Shaping a nanobody against a bacterial four helix bundle protein

The target is a bacterial four helix bundle protein, possibly a single domain of it: MEKAKRFEDLWIWQQARELVKEVYSDFGPGSSASRDYGFKDRIQRASVSVMNNIAEGFERYSNAELARFLDIAKGSCGEVRRLYYTAEDLNYLSSETADQRRTVAKKISGGIASLATHVRSN

The starting binder is a nanobody, numbered sequentially rather than by an antibody scheme: EVQLVESGGGLVQPGRSLTLSCAASGFSIEFYLMGWYRQAPGKQRELVAAINPFLIYYADSVKGRFTISRDNAKNSIYLQMNSLRPEDTALYYCARFSYRGSGSKIVWGQGTQVTVSS

Predicted starting complex, target first:
Amino acid sequence: MEKAKRFEDLWIWQQARELVKEVYSDFGPGSSASRDYGFKDRIQRASVSVMNNIAEGFERYSNAELARFLDIAKGSCGEVRRLYYTAEDLNYLSSETADQRRTVAKKISGGIASLATHVRSN
Amino acid sequence: EVQLVESGGGLVQPGRSLTLSCAASGFSIEFYLMGWYRQAPGKQRELVAAINPFLIYYADSVKGRFTISRDNAKNSIYLQMNSLRPEDTALYYCARFSYRGSGSKIVWGQGTQVTVSS
Repeated sequence: MEKAKRFEDLWIWQQARELVKEVYSDFGPGSSASRDYGFKDRIQRASVSVMNNIAEGFERYSNAELARFLDIAKGSCGEVRRLYYTAEDLNYLSSETADQRRTVAKKISGGIASLATHVRSN
Repeated sequence: EVQLVESGGGLVQPGRSLTLSCAASGFSIEFYLMGWYRQAPGKQRELVAAINPFLIYYADSVKGRFTISRDNAKNSIYLQMNSLRPEDTALYYCARFSYRGSGSKIVWGQGTQVTVSS
């Protein structure tokens, strides 16, 4: 694998960062979910975990460690996607918004998987 | 070393088409935002189109006429330029973007000249 100089230059990290912003906006103060503290904590933590695990993997020196952090990030991304079904079912946001967020999470997950495969092959 | 090499420029008449190619080496284009800039004489370099697996962007001046694409197997991006106009005349650069504040620099190719004239 090419050794990326900065995790910030990877589109998967950039989109994970944007997803964090959307999650905090969707479930922040004044939102329909503002009093569902357990749900907010869970989805917000999962979204931050995507962003942070991509970045943490790039602070490691070996491809094996990078791939393991990418696996963790992918799992957290799946959790965000799944929790947007719960948010929709509880009417915390529109079906249109929930679907858009799940689409974003799915694309990020695919990119993480591709990078993990690339890293393990090199 | 990281390199971008453009090709496909030339002299064409208005209304015609060209395809630009950019071959990348030293990194995998799949994981980065890649794109095309152009610089007309006496003007600032401007973003024309950009692509990654998440998004595609076009400048308003080229929407509907230009198409950016990528081929991960060839580690290359392309710009299909249709319905060319004299104002499309410029030196076209392939770029790998850097994220603002990352400390890395945009990687530029050498450029390929496109001239649209009667």

All structures and effects on binding here are computed predictions, plausible but unmeasured.

What do S104D and K105A do in the binder's CDR3 loop? Ser104 hydrogen-bonds to target Asp9, while Lys105 has no regular partner on the target.

Result: The variant scores far below the starting design, which remains the incumbent. No reliable binding pose emerges. An aspartate facing Asp9 would probably be repelled, and removing the neighbouring positive charge may compound that.

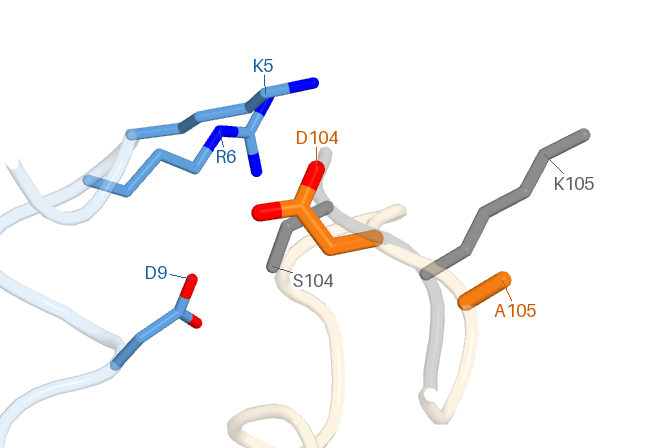
S104D and K105A near target Lys5, Arg6 and Asp9, with old side chains gray, new ones orange and target residues blue. Dashes in these pictures mark polar contacts in a single prediction; the text counts only contacts that most of the models share.

How do E30R, L55S and G103P fare? Binder Glu30 hydrogen-bonds to target Ser114 and, through its backbone, to Trp11. Leu55 grazes target Gln15, and Gly103 grazes target Arg6.

Result: This trial scores below the incumbent. Of those contacts, only the backbone bond survives. Binder Ser102 and Ser104 also lose their hydrogen bonds to target Asp9, and Ser102 its bond to Arg6, perhaps because the proline between them reshapes the loop.

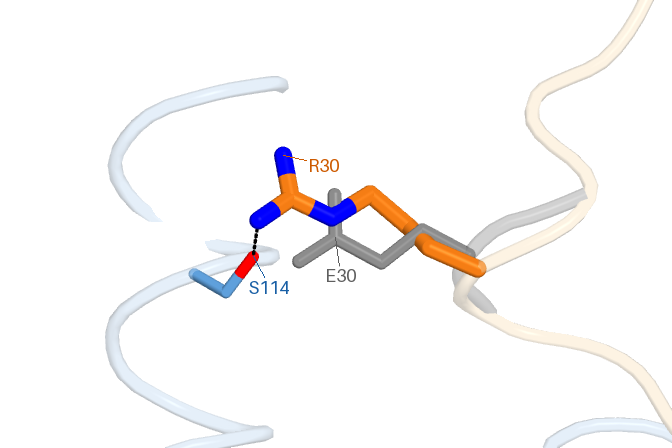
E30R beside target Ser114.

What about E30V with K105S? Valine replaces the glutamate that bonds to target Trp11 and Ser114, and serine replaces a lysine with no lasting contact.

Result: The pair scores far below the incumbent and cannot be placed with confidence. Valine's side chain cannot hydrogen-bond to Ser114, which may contribute, though losing Lys105 could matter too.

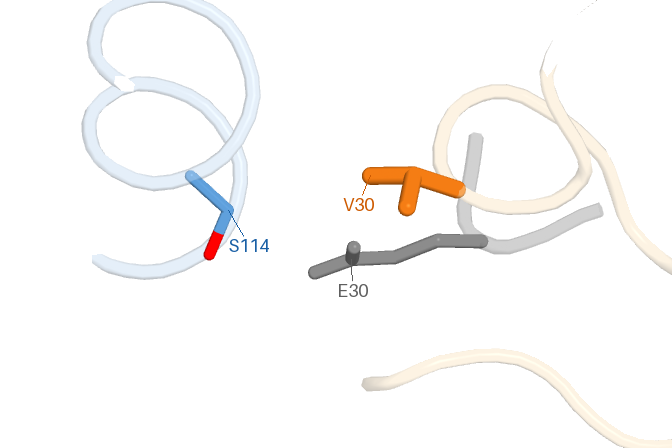
E30V beside target Ser114.

How does CDR1 respond to F27L, E30D and Y32W? Phe27 brushes target Glu2, Glu30 bonds to target Trp11 and Ser114, and Tyr32 rests against target Asp9 and Leu10.

Result: Together they score far below the incumbent, with no dependable pose. Each change preserves the residue's broad chemical class, so side-chain size and reach may matter here.

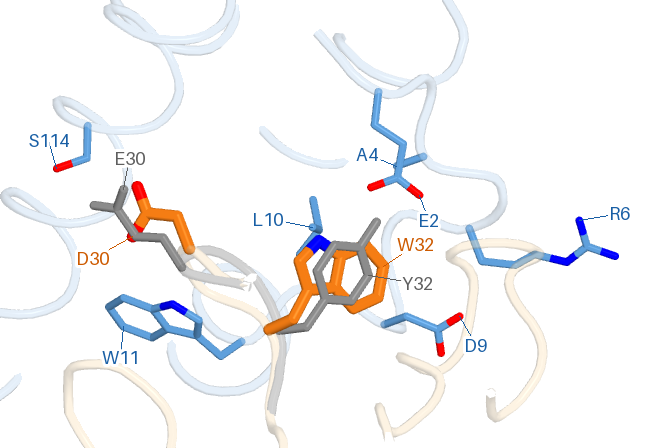
Y32W and E30D overlaid on the earlier design's pose, near target Asp9, Leu10, Trp11 and Ser114.

What follows from S28A and I56T? Binder Ser28 just reaches target His118, and Ile56 in CDR2 makes no consistent contact.

Result: The variant scores above the incumbent and replaces it, so both changes carry forward. Ala28 still only brushes His118, and Thr56 gains no partner. The contacts do not explain the gain.

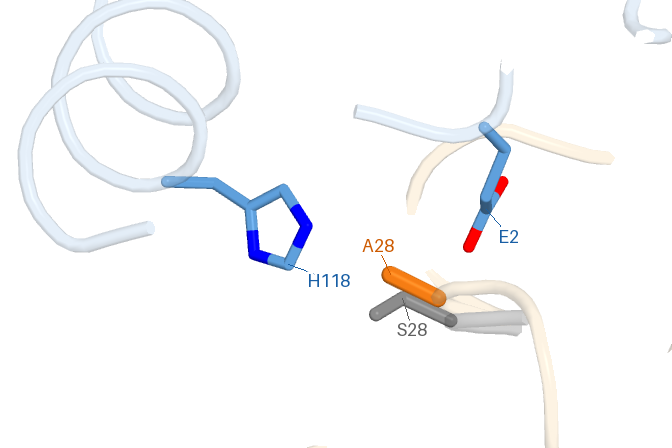
S28A with target Glu2 and His118.

Where do A28R, N52M and Y99V lead? Ala28 grazes target His118, and Asn52 lies against target Trp11. Tyr99 packs against target Glu8, Trp13 and Gln14, and hydrogen-bonds to Arg17 and, by its backbone, to Asp9.

Result: The design scores far below the incumbent, and its placement is uncertain. Valine lacks tyrosine's broad ring and hydroxyl, a plausible cost, although the other changes may share responsibility.

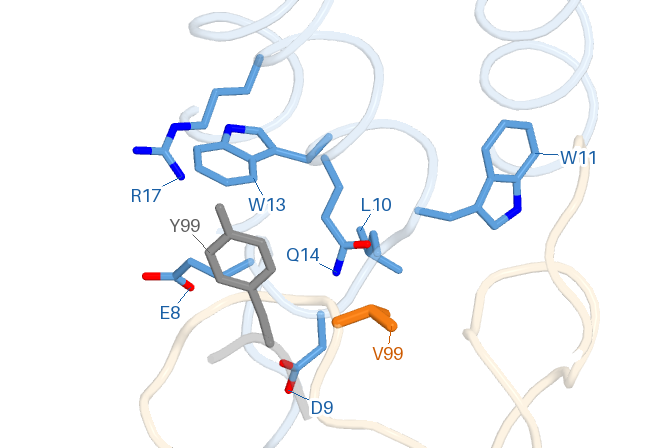
Y99V overlaid on the earlier design's pose, among target Glu8, Asp9, Trp13, Gln14 and Arg17.

What happens with F31T and Y32R? Phe31 forms a backbone-to-backbone hydrogen bond with target Trp11 and nestles against Ser114, Leu115 and His118. Tyr32 covers target Asp9 and Leu10.

Result: This pair scores far below the incumbent and yields no convincing complex. Trading adjacent aromatic rings for polar side chains probably removes packing around both target leucines.

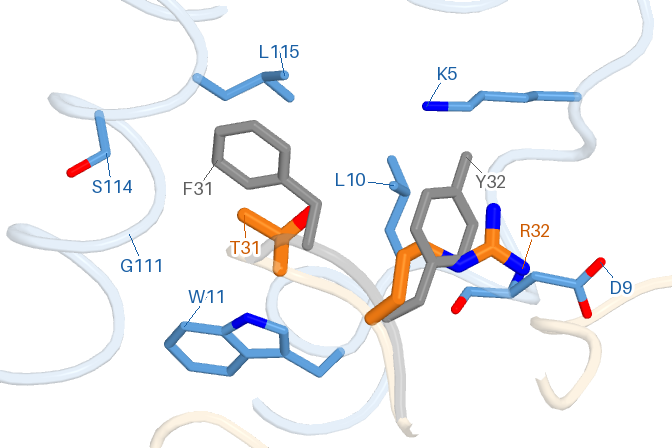
F31T and Y32R overlaid on the earlier design's pose, near target Asp9, Leu10, Trp11, Ser114 and Leu115.

What is the effect of L33N and L55K? In the incumbent, neither binder leucine touches the target consistently.

Result: Scoring far above the incumbent, this variant takes its place. Asn33 hydrogen-bonds to target Gln14, and Lys55 lightly meets target Gln15. An amide suits glutamine because both can donate and accept hydrogen bonds. The new bond is a likely contributor, but the trial does not separate the changes.

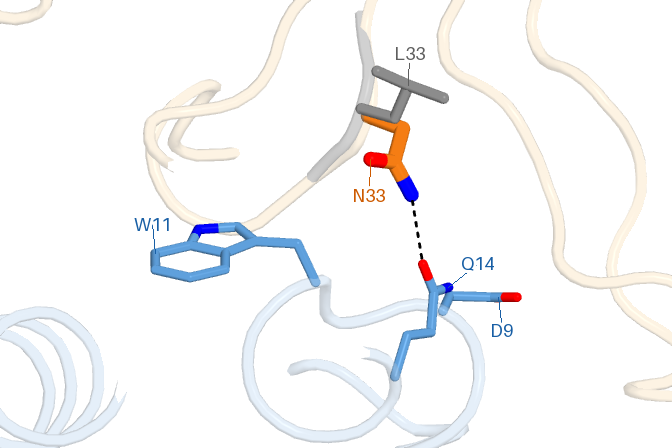
L33N with target Asp9, Trp11 and Gln14.

How do E30D and G103I compare? The first shortens the residue bonded to target Trp11 and Ser114, and the second replaces the glycine that skims target Arg6.

Result: They score far below the incumbent. Asp30 keeps the backbone bond but misses Ser114, presumably for lack of reach. Ile103 finds no partner, binder Ser102 and Ser104 release target Asp9, and Ser102 leaves Glu8. Binder Lys105 now sits near the similarly charged Arg6. The loop may need glycine's flexibility.

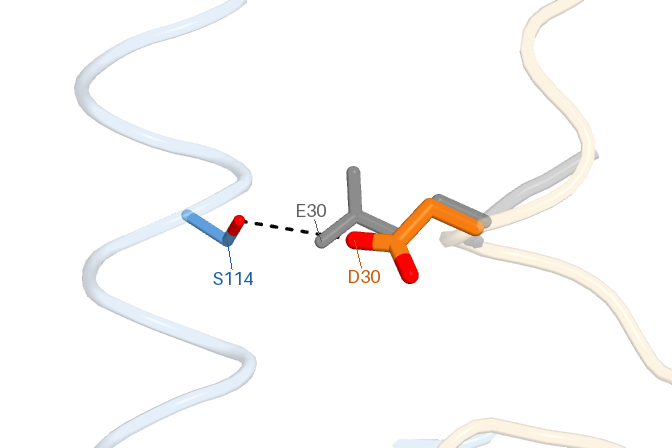
E30D beside target Ser114.

What comes of Y99V, S102T and G103Y? Tyr99 contacts target Glu8, Asp9, Gln14 and Arg17. Ser102 bonds to target Arg6 and Asp9 and leans on Glu8, while Gly103 grazes Arg6.

Result: The trial scores far below the incumbent. Val99 retains only Gln14, and Thr102 and Tyr103 make no lasting contact. The bonds from binder Glu30 to target Ser114 and binder Ser104 to Asp9 also disappear, suggesting that disturbing CDR3 unsettles the wider interface.

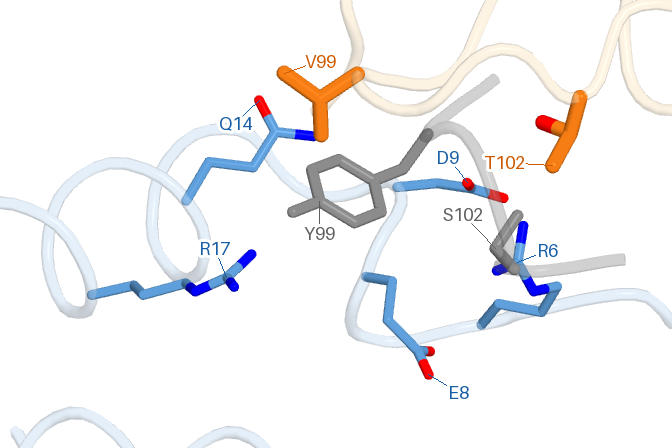
Y99V and S102T with target Arg6, Glu8, Asp9, Gln14 and Arg17.

What do Y32E and R96Y bring? Tyr32 sits against target Asp9 and Leu10, and binder Arg96 forms a salt bridge with target Glu2.

Result: The variant scores far below the incumbent, without a trustworthy pose. Glutamate would put negative charge beside Asp9, and tyrosine cannot maintain the salt bridge. Either could account for the drop.

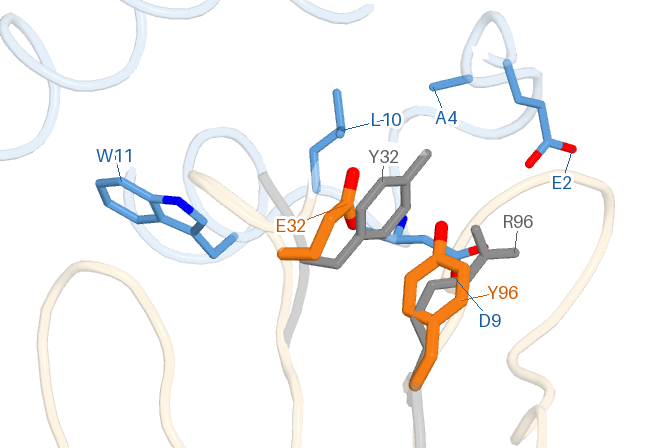
Y32E and R96Y overlaid on the earlier design's pose, near target Glu2, Asp9 and Leu10.

How does the binder take A28G, G103E and S104D? Ala28 and Gly103 lightly touch target His118 and Arg6 respectively, and Ser104 bonds to target Asp9.

Result: It scores below the incumbent. None of the new residues holds a contact. Binder Ser102 loses target Glu8 and Asp9, and Glu30 loses its bond to target Ser114. Binder Arg100 and Lys105 approach like charges at target Arg17 and Arg6. The added acids may push the loop away from Glu8 and Asp9.

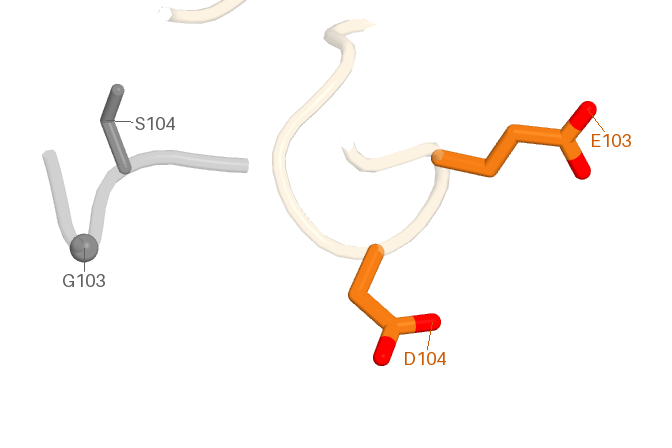
S104D and G103E with the old binder overlaid on the new pose, and no target residue near enough to draw.

What about I29V, F97L and S98A? Binder Ile29 and Phe97 have no regular target partners, and Ser98 only brushes target Asp9.

Result: This design scores above the incumbent and succeeds it, carrying all three changes. Val29 and Leu97 gain no contacts, and Ala98 still grazes Asp9. Smaller side chains might help the loops settle, but the contacts offer no explanation.

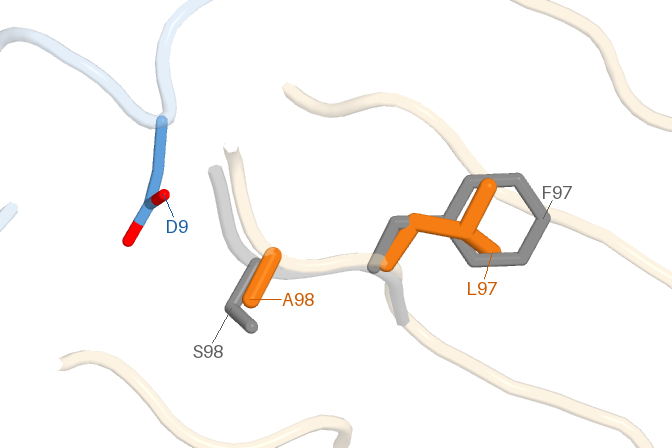
S98A and F97L near target Asp9.

Where do E30R, N33Q and K55S leave the design? Glu30 bonds to target Trp11 and Ser114, Asn33 bonds to target Gln14, and Lys55 skims target Gln15.

Result: The combination scores below the incumbent. Arg30 keeps both bonds this time, but Gln33 gives up Gln14 for a faint touch on target Asp9, and Ser55 loses contact. The longer amide at position 33 may be poorly placed for bonding.

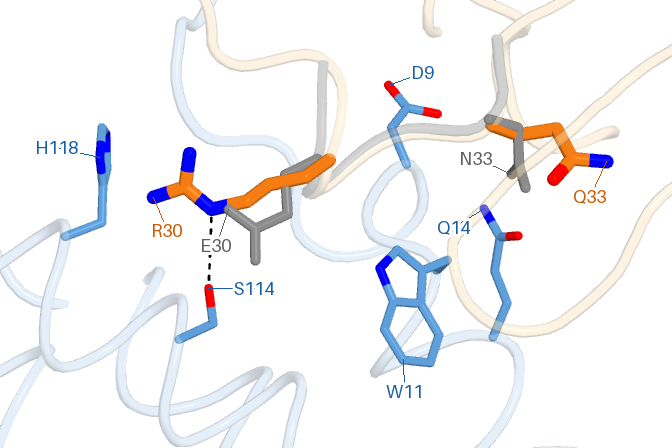
E30R and N33Q with target Asp9, Trp11, Gln14, Ser114 and His118.

What happens when Y32A joins S104D? Both original residues meet target Asp9, Ser104 by a hydrogen bond and Tyr32 by packing that extends to Leu10.

Result: The pair scores far below the incumbent, and no clear binding position is predicted. Alanine probably leaves a gap where the ring lies, while aspartate would confront Asp9 with its own charge.

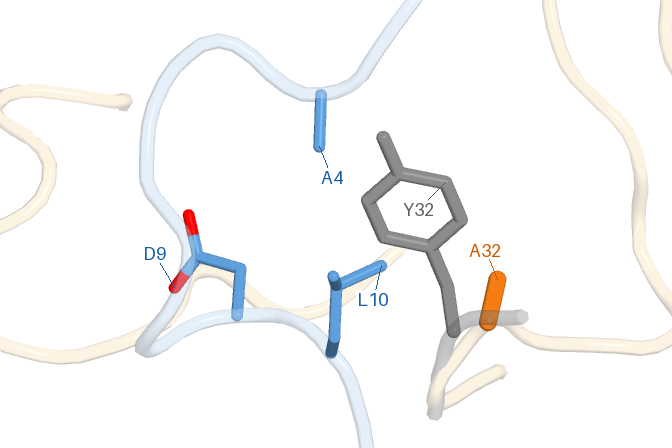
Y32A overlaid on the earlier design's pose, near target Ala4, Asp9 and Leu10.

How do Y32K and N33Q fare together? They replace the ring lying on target Asp9 and Leu10 and the amide bonded to target Gln14.

Result: They score far below the incumbent, with the pose left in doubt. Lysine could in principle pair with Asp9, but charge may be a poor substitute for tyrosine's shape. The change at position 33 may add to the loss.

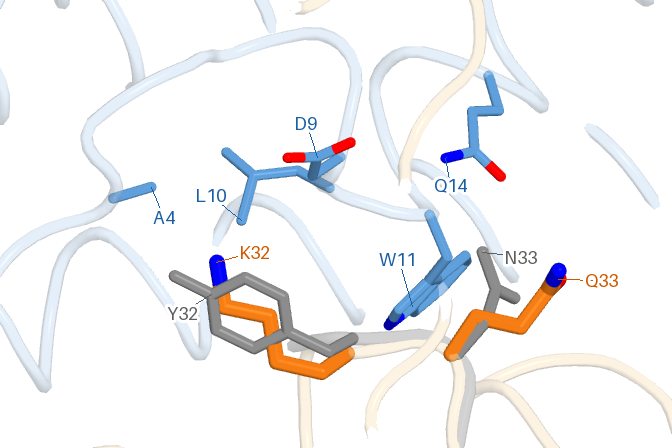
Y32K and N33Q overlaid on the earlier design's pose, near target Asp9, Leu10, Trp11 and Gln14.

What do A28L and P53V do? Ala28 just reaches target His118, and Pro53 in CDR2 rests on target Trp11.

Result: The variant scores far below the incumbent. Leu28 now packs against His118 and Val53 still meets Trp11, so the contacts do not account for the fall. Proline's rigidity may help hold CDR2 in shape.

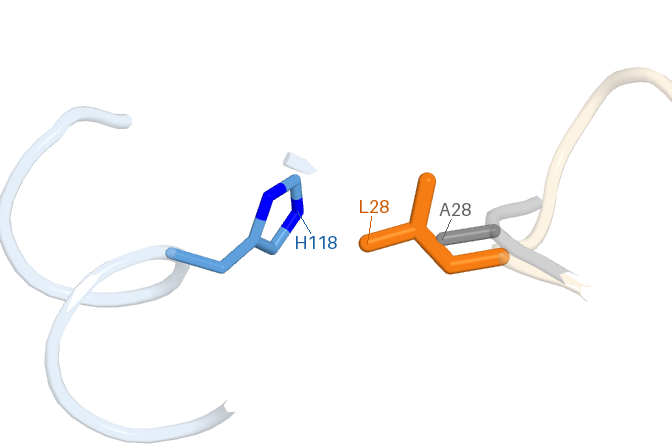
A28L beside target His118.

The best design overall carries S28A, I29V, L33N, L55K, I56T, F97L and S98A. It scores far above the start and has a confidently predicted interface.

Its sequence is: EVQLVESGGGLVQPGRSLTLSCAASGFAVEFYNMGWYRQAPGKQRELVAAINPFKTYYADSVKGRFTISRDNAKNSIYLQMNSLRPEDTALYYCARLAYRGSGSKIVWGQGTQVTVSS

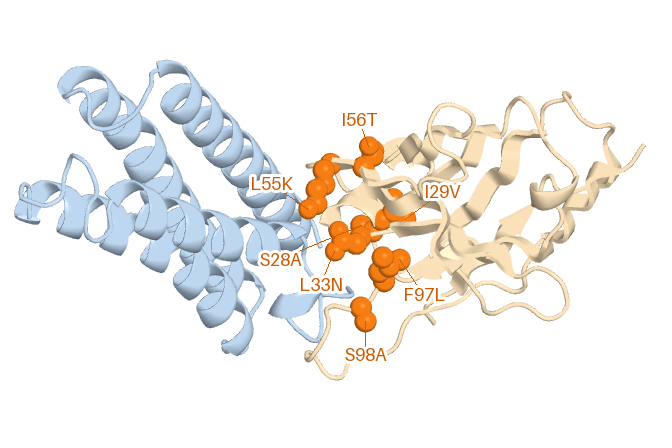
The whole final complex, with the target pale blue, the binder pale orange and side chains that differ from the start as orange spheres.

The predictions favor a binder that grips the target from Arg6 to Arg17 and covers the nearby helix from Val104 to His118. Aromatic side chains supply much of the packing: binder Phe31 on target Ser114, Leu115 and His118, Tyr32 on target Asp9 and Leu10, and Tyr99 on target Glu8, Trp13 and Gln14, with a bond to Arg17. Binder Asn52, Pro53 and Phe54 gather around target Trp11, which also bonds to the binder backbone at positions 30 and 31. Phe54 extends to target Gln15, Val104 and Lys107, though no trial tests it.

Around this core, the predictions favor polar side chains of suitable length: glutamate at 30 for target Ser114, asparagine at 33 for target Gln14, and serines at 102 and 104, with glycine between them, for target Asp9. They disfavor acids near Asp9, replacing the residues at 31, 32, 53 or 99, and larger or stiffer residues at 103. Every trial combines changes, so these preferences are inferences. The predicted gains all come from positions that had little or no target contact, with the main contacting residues left in place.